The binder covered two neighbouring parts of the surface of NsrR, a helix-turn-helix transcriptional repressor from Pseudomonadota. One was a helical patch near the N-terminus, where aromatic and charged side chains lay side by side. The other was the C-terminal stretch, a loop and short helix rich in phenylalanine and isoleucine. All structures and all judgements of binding came from computational prediction, and none was measured.

Target sequence: MKLTFYTDYSLRVLLYLAHENNRSVTITELAEFYDISRNHLVKVVHQLGLNGFIKTTRGRAGGIILGKKPNEISVGNVVRLSEPDIDLLDCFNQEKDHCKISRACKLKGILKKAQNNFLKELDDCLLSDLLIPEKKFFNPDIPIHFINNL

Starting minibinder sequence: GLEEKRAFARAQLKELKRVFRLFIKEAKEAKKLLKEAGNDPPAEFKFKFQKFQLKRQMKGAYKRLLKKFGKYLSKEELEELKEVYEEAKNQ

This is the structural model for those sequences.
Amino acid sequence: MKLTFYTDYSLRVLLYLAHENNRSVTITELAEFYDISRNHLVKVVHQLGLNGFIKTTRGRAGGIILGKKPNEISVGNVVRLSEPDIDLLDCFNQEKDHCKISRACKLKGILKKAQNNFLKELDDCLLSDLLIPEKKFFNPDIPIHFINNL
Amino acid sequence: GLEEKRAFARAQLKELKRVFRLFIKEAKEAKKLLKEAGNDPPAEFKFKFQKFQLKRQMKGAYKRLLKKFGKYLSKEELEELKEVYEEAKNQ
Repeated sequence: MKLTFYTDYSLRVLLYLAHENNRSVTITELAEFYDISRNHLVKVVHQLGLNGFIKTTRGRAGGIILGKKPNEISVGNVVRLSEPDIDLLDCFNQEKDHCKISRACKLKGILKKAQNNFLKELDDCLLSDLLIPEKKFFNPDIPIHFINNL
Repeated sequence: GLEEKRAFARAQLKELKRVFRLFIKEAKEAKKLLKEAGNDPPAEFKFKFQKFQLKRQMKGAYKRLLKKFGKYLSKEELEELKEVYEEAKNQ
């Protein structure tokens, strides 16, 4: 089973914004960080906005922020809203036969249950769970006051 | 006066070069530690994120230094700054 690039990019955008903590972020910044097409990000951002996961503003000072707190964003909900059809049967593209539905019902039922269990695991994961601090490998003593006031 | 502006500009240049060199050193050390630690995706993301944020701030400082103080600095000083900045940018 493989999630679409659209879902992948949606999760990446949300993860970045959660780390940024209320600074407005442009599509250009996201494209640079992830090395992702701006055209793809425009579409991703639009849909995330429609679903309420982010807020956008237009214009020169425009940008993107989270529309909900990280502990209010379920990874599973993002996946469900960004995948038009999560079907394990797509992994069996050669199953385009006219097989009798009664014969396939048990197999389809088992695969549907497995898919639901997969999504249920993701439902239990909040965006905030992905922000757990890690070991510090990189903490240069850079004078941020000097940098910002230069 | 003019001499005070030149002295201030050179002090800003010296400090900014020091900042770039510190960043380069620390970024190289962090890359080595992450490579030696092996598969640690959360640590790798955190390093990439922190590095990216610092790079954006340093880029802004570099541009502001050129705009505000570039005319008070020698061509040699500006070229050296650019070389250190490019190395920092490429970390």

The first helix of the 91-residue binder lay along the target's C-terminal stretch, while the second reached both regions. Each mutant was made from, and compared with, the best design so far, called the reference. All changes were to binder residues.

## Mutant 1: Glu26Asn

Glu26, in the first helix, rested against target Phe138 and Pro140. Replacing it with asparagine was predicted to improve binding, and this mutant became the reference. Asn26 kept only the Phe138 contact, but binder Gln50 gained hydrogen bonds to the backbone of target Lys135 and Phe137. The shorter, neutral side chain may have let the target loop settle against the second helix.

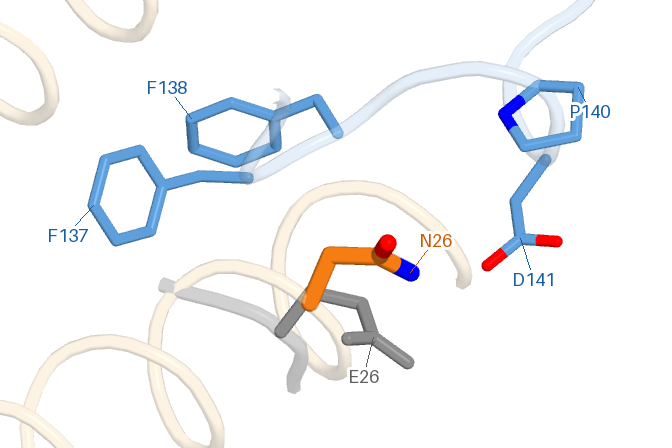
Glu26Asn near target Phe138, Pro140 and Asp141, with the old side chain in gray, the new one in orange and target residues in blue. Each close-up shows one of several predicted models, with close polar atoms joined by dashes; the text follows the consensus of the predictions, so the two can differ.

## Mutant 2: Lys46Gln

In the second helix, Lys46 touched target Ile132 and Phe137. Glutamine left predicted binding essentially unchanged and was not kept. It preserved both contacts and added a hydrogen bond to the Ile132 backbone, which was apparently too little to matter here.

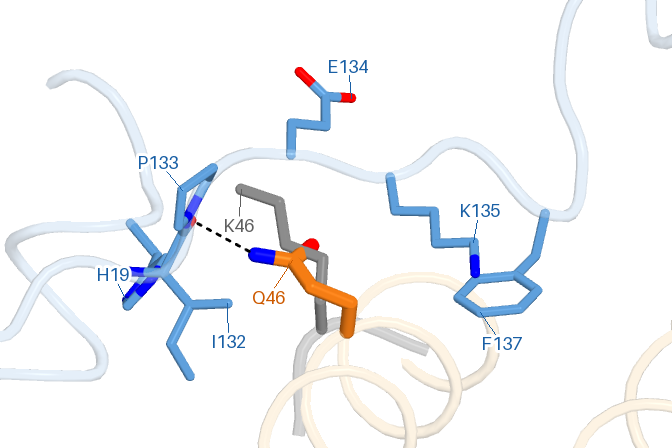
Lys46Gln beside target Ile132, Pro133, Lys135 and Phe137.

## Mutant 3: Phe49Trp

Phe49, also in the second helix, lay among target Tyr16, His19, Glu20 and Phe33. The tryptophan mutant performed about as well as the reference in silico and did not replace it. The larger ring met the same residues, suggesting that the site had room for extra aromatic surface but little use for it.

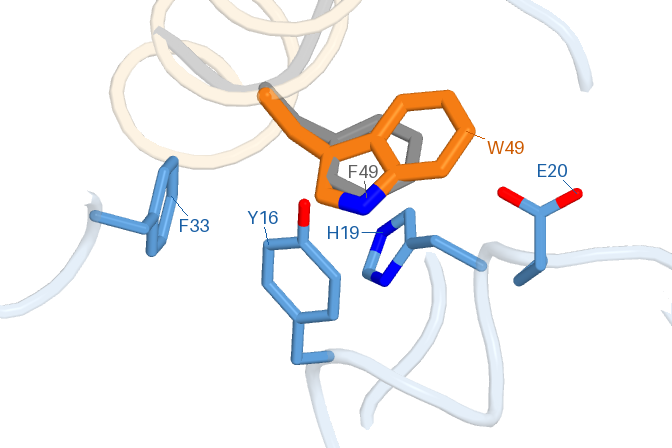
Phe49Trp among target Tyr16, His19, Glu20 and Phe33.

## Mutant 4: Leu16Phe and Gln50Arg

Leu16, in the first helix, contacted target Phe146 and Leu150, while binder Gln50 bonded to the target loop backbone and leaned on Phe138. The predicted effect of changing both was negative. Phe16 retained only Phe146, and Arg50 exchanged the glutamine's contacts for a salt bridge with target Glu134. Either loss could have contributed, and neither change was kept.

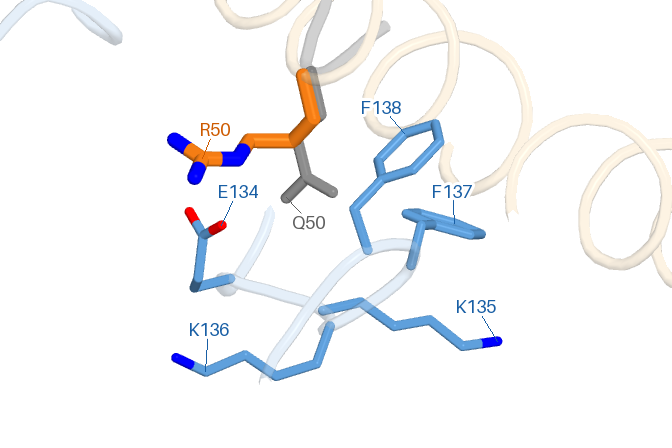
Gln50Arg beside the target segment from Glu134 to Phe138.

## Mutant 5: Gln12Arg, Leu22Ile and Phe45Asn

In the first helix, Gln12 touched target Leu150, and Leu22 met target Asp141 and Ile142. In the second, Phe45 sat against target Leu15, His19, Phe33 and Tyr34. Together the three changes were expected to reduce affinity greatly and were discarded. The binder could no longer be placed reliably, so no new contacts could be read. Removing a ring from a largely aromatic cluster was a plausible cause, although it was never tested alone.

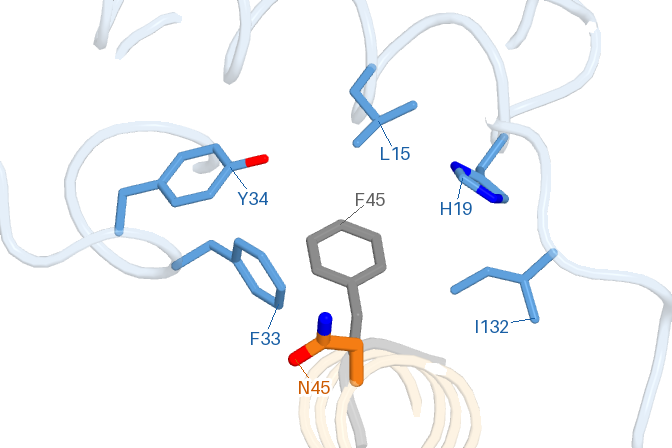
Phe45Asn with target Leu15, His19, Phe33 and Tyr34.

## Mutant 6: Leu22Ile and Phe49Gln

Here Leu22, beside target Asp141 and Ile142, was changed along with Phe49, the ring facing target Tyr16, His19, Glu20 and Phe33. The pair underperformed the reference in silico and was set aside. Ile22 kept the same neighbours. Gln49 formed a hydrogen bond to Glu20 but lost His19, and binder Lys48 lost its bond to the target Phe33 backbone. In this setting, the new polar contact may not have repaid the loss of the ring.

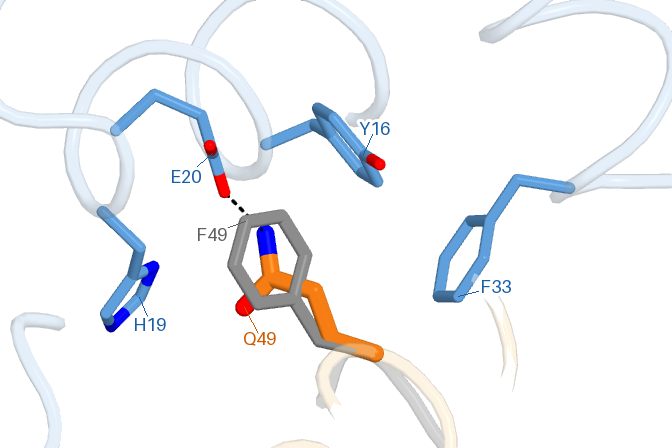
Phe49Gln facing target Tyr16, His19, Glu20 and Phe33.

## Mutant 7: Gln50Arg

Gln50, which bonded to the backbone of target Lys135 and Phe137 and touched Phe138, was now changed alone. Arginine was predicted to impair binding, and glutamine stayed. Arg50 again gave up those contacts and paired with target Glu134. An amide fitted to the loop backbone thus seemed more valuable than a salt bridge at the end of a long, flexible side chain.

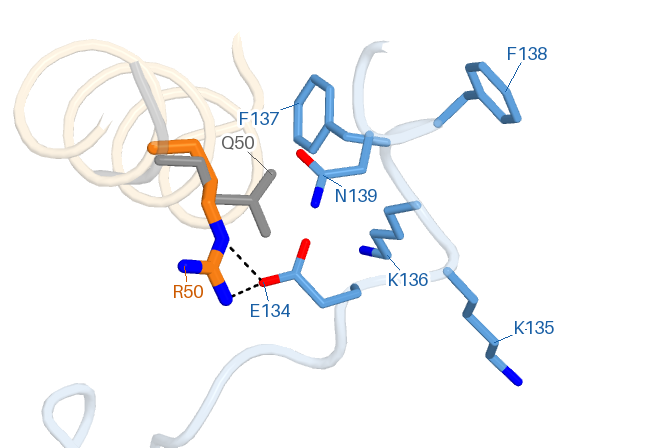
Gln50Arg with target Glu134, Lys135, Phe137 and Phe138.

## Mutant 8: Lys48Ala and Arg56Tyr

On the second helix, Lys48 lay against target Phe33 and bonded to its backbone. Binder Arg56 formed a salt bridge with target Glu29, close to the like charge of target Arg23. Changing both was expected to reduce affinity, so the reference stood. Ala48 made no lasting contact, and Tyr56 touched target Glu29 and Glu32 without offering a positive charge. A new salt bridge from binder Lys59 to Glu32 apparently did not compensate, though the cost could not be divided between the changes.

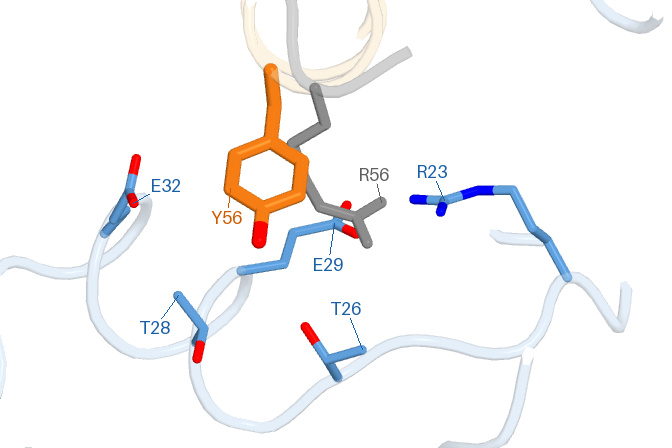
Arg56Tyr near target Arg23, Glu29 and Glu32.

## Mutant 9: Ala61Tyr

Further along the second helix, Ala61 nestled against target Ile147 and Leu150. Tyrosine had a strongly negative predicted effect and was not retained. It touched only Ile147, and binder Leu16, Leu22 and Gln50 each lost contact with part of the C-terminal stretch. The bulky ring probably displaced a segment that alanine had allowed to lie close.

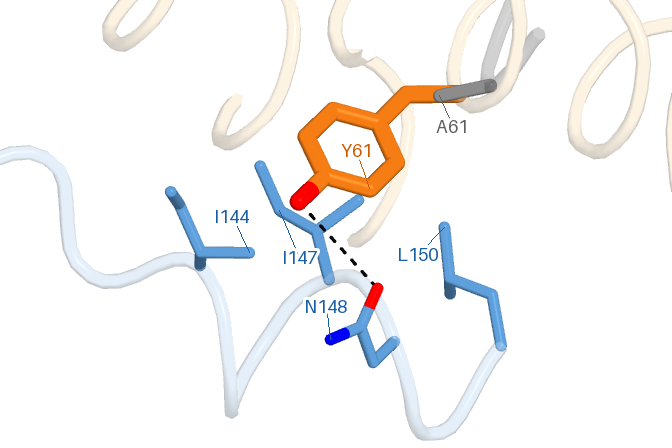
Ala61Tyr beside target Ile144, Ile147, Asn148 and Leu150.

## Mutant 10: Lys46Gln and Phe49Gln

Glutamine replaced both Lys46, which touched target Ile132 and Phe137, and Phe49, which faced target Tyr16, His19, Glu20 and Phe33. This mutant outperformed the reference in silico and took its place. Gln46 bonded to the backbone of target Ile132, Pro133 and Lys135 and reached His19. Gln49 bonded to Glu20 and the Tyr16 backbone while staying against His19 and Phe33.

Lys46Gln alone had been neutral, and Phe49Gln had been unfavourable alongside Leu22Ile. The glutamines therefore seemed to depend on each other. About a helical turn apart, they may have formed a polar surface that fitted both target regions at once.

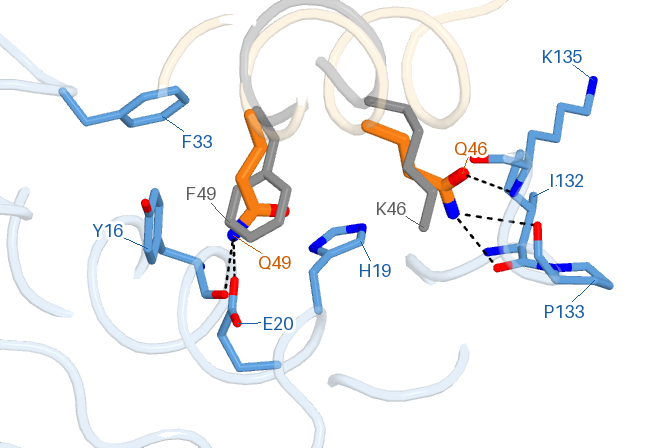
Lys46Gln and Phe49Gln with target Tyr16, His19, Glu20, Ile132, Pro133 and Lys135.

## Mutant 11: Leu22Ile

Leu22, still adjoining target Asp141 and Ile142, was changed by itself. The predicted effect was neutral, and the reference kept leucine. Isoleucine made the same contacts, suggesting that the position tolerated either branching pattern and that this change was unlikely to explain mutants 5 and 6.

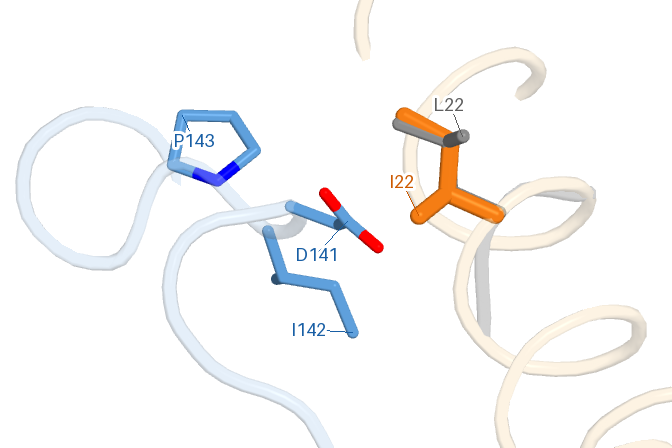
Leu22Ile next to target Asp141, Ile142 and Pro143.

## Mutant 12: Glu15Tyr and Gln49Trp

Glu15, in the first helix, touched target Phe146, while binder Gln49 held its hydrogen bonds to target Tyr16 and Glu20. Making both aromatic was predicted to impair binding, and the mutant was dropped. Tyr15 added a contact with target Pro143, and Trp49 kept the glutamine's neighbours but not its hydrogen bonds. Binder Asn26 also lost a bond to target Asp141. These polar losses offered a likely explanation, but the two changes were not separated.

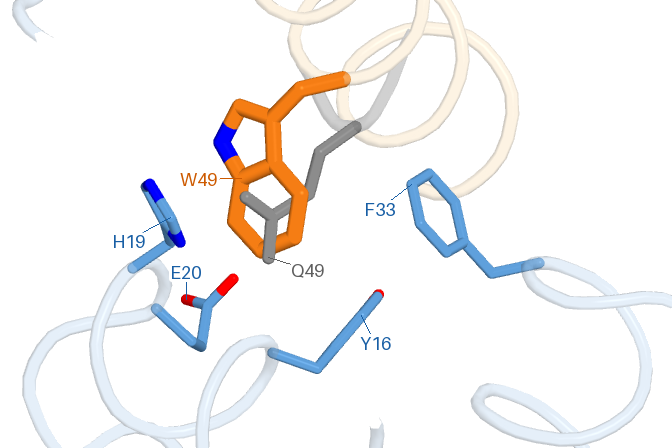
Gln49Trp amid target Tyr16, His19, Glu20 and Phe33.

## Mutant 13: Leu54Phe

Leu54, in the second helix, contacted target Phe138 and Ile142. Phenylalanine was expected to leave affinity about the same and was not adopted. The ring kept Phe138 and traded Ile142 for target Ile144, apparently an even exchange of hydrophobic contacts.

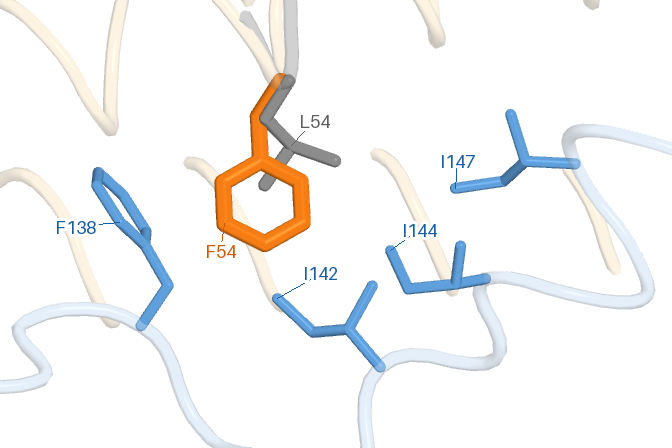
Leu54Phe with target Phe138, Ile142 and Ile144.

## Mutant 14: Leu22Ile, Ala30Gly and Ala43Leu

In the first helix, Leu22 met target Asp141 and Ile142, and Ala30 met target Phe137. Ala43, in the second, only grazed target Ile132, Lys135 and Phe137. The combined changes were expected to enhance affinity, and all three entered the reference. Leu43 sat firmly against the residues that alanine had scarcely reached, Ile22 kept its partners, and Gly30 nearly lost Phe137. Better filling at position 43 was the likeliest reason, although no mutant isolated Ala43Leu.

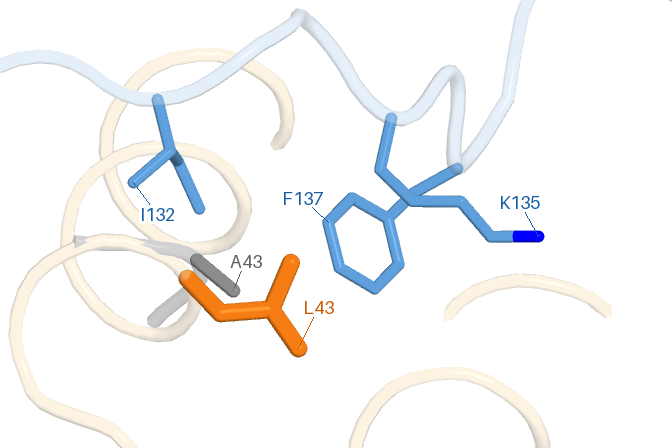
Ala43Leu beside target Ile132, Lys135 and Phe137.

## Mutant 15: Leu43Asn and Leu65Phe

Two leucines of the second helix were changed: Leu43, against target Ile132, Lys135 and Phe137, and Leu65, against target Leu150. The mutant underperformed by a wide margin in silico and was not kept. Asn43 held only Ile132. Phe65 still touched Leu150, but binder Gln12 no longer did. The result fitted a role for hydrophobic contact at position 43, though crowding at position 65 could also have contributed.

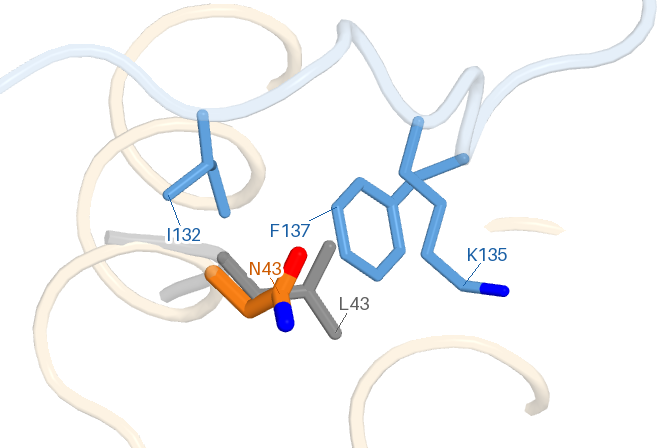
Leu43Asn beside target Ile132, Lys135 and Phe137.

## The resulting interface

Mutant 14 was the best design overall, carrying Leu22Ile, Glu26Asn, Ala30Gly, Ala43Leu, Lys46Gln and Phe49Gln. It was predicted to bind far better than the starting design, and its interface was modelled with confidence.

Final sequence: GLEEKRAFARAQLKELKRVFRIFIKNAKEGKKLLKEAGNDPPLEFQFKQQKFQLKRQMKGAYKRLLKKFGKYLSKEELEELKEVYEEAKNQ

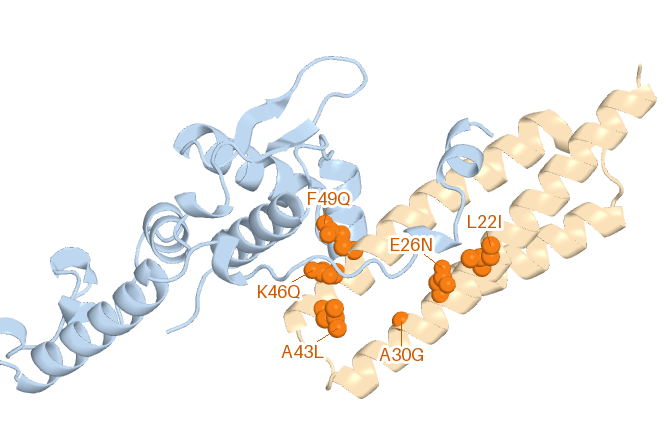
The whole final complex, with the target in pale blue, the binder in pale orange and side chains that differ from the start as orange spheres.

The predictions favoured a binder that combined neutral amides with closely fitted hydrophobic side chains. Binder Gln46 and Gln50 held the backbone of the target loop, Asn26 bonded to target Asp141, and Gln49, favoured in company with Gln46, engaged target Tyr16 and Glu20. Around them, the best design placed a leucine at position 43 against the loop and an aromatic ring at 45 in the N-terminal patch. It also retained Lys48 beside target Phe33 and a positive charge at 56 facing target Glu29 and Glu32. Binder Leu16, Val19, Phe23, Ala61 and Leu65 lined the C-terminal stretch, where positions 22 and 54 each accepted another hydrophobic residue.

The clearest changes to avoid, each tested alone, were arginine at position 50 and a bulky ring at 61. On the weaker evidence of combined changes, the predictions also favoured keeping positions 43 and 45 hydrophobic, 48 and 56 basic, and 16 and 65 as leucine rather than phenylalanine.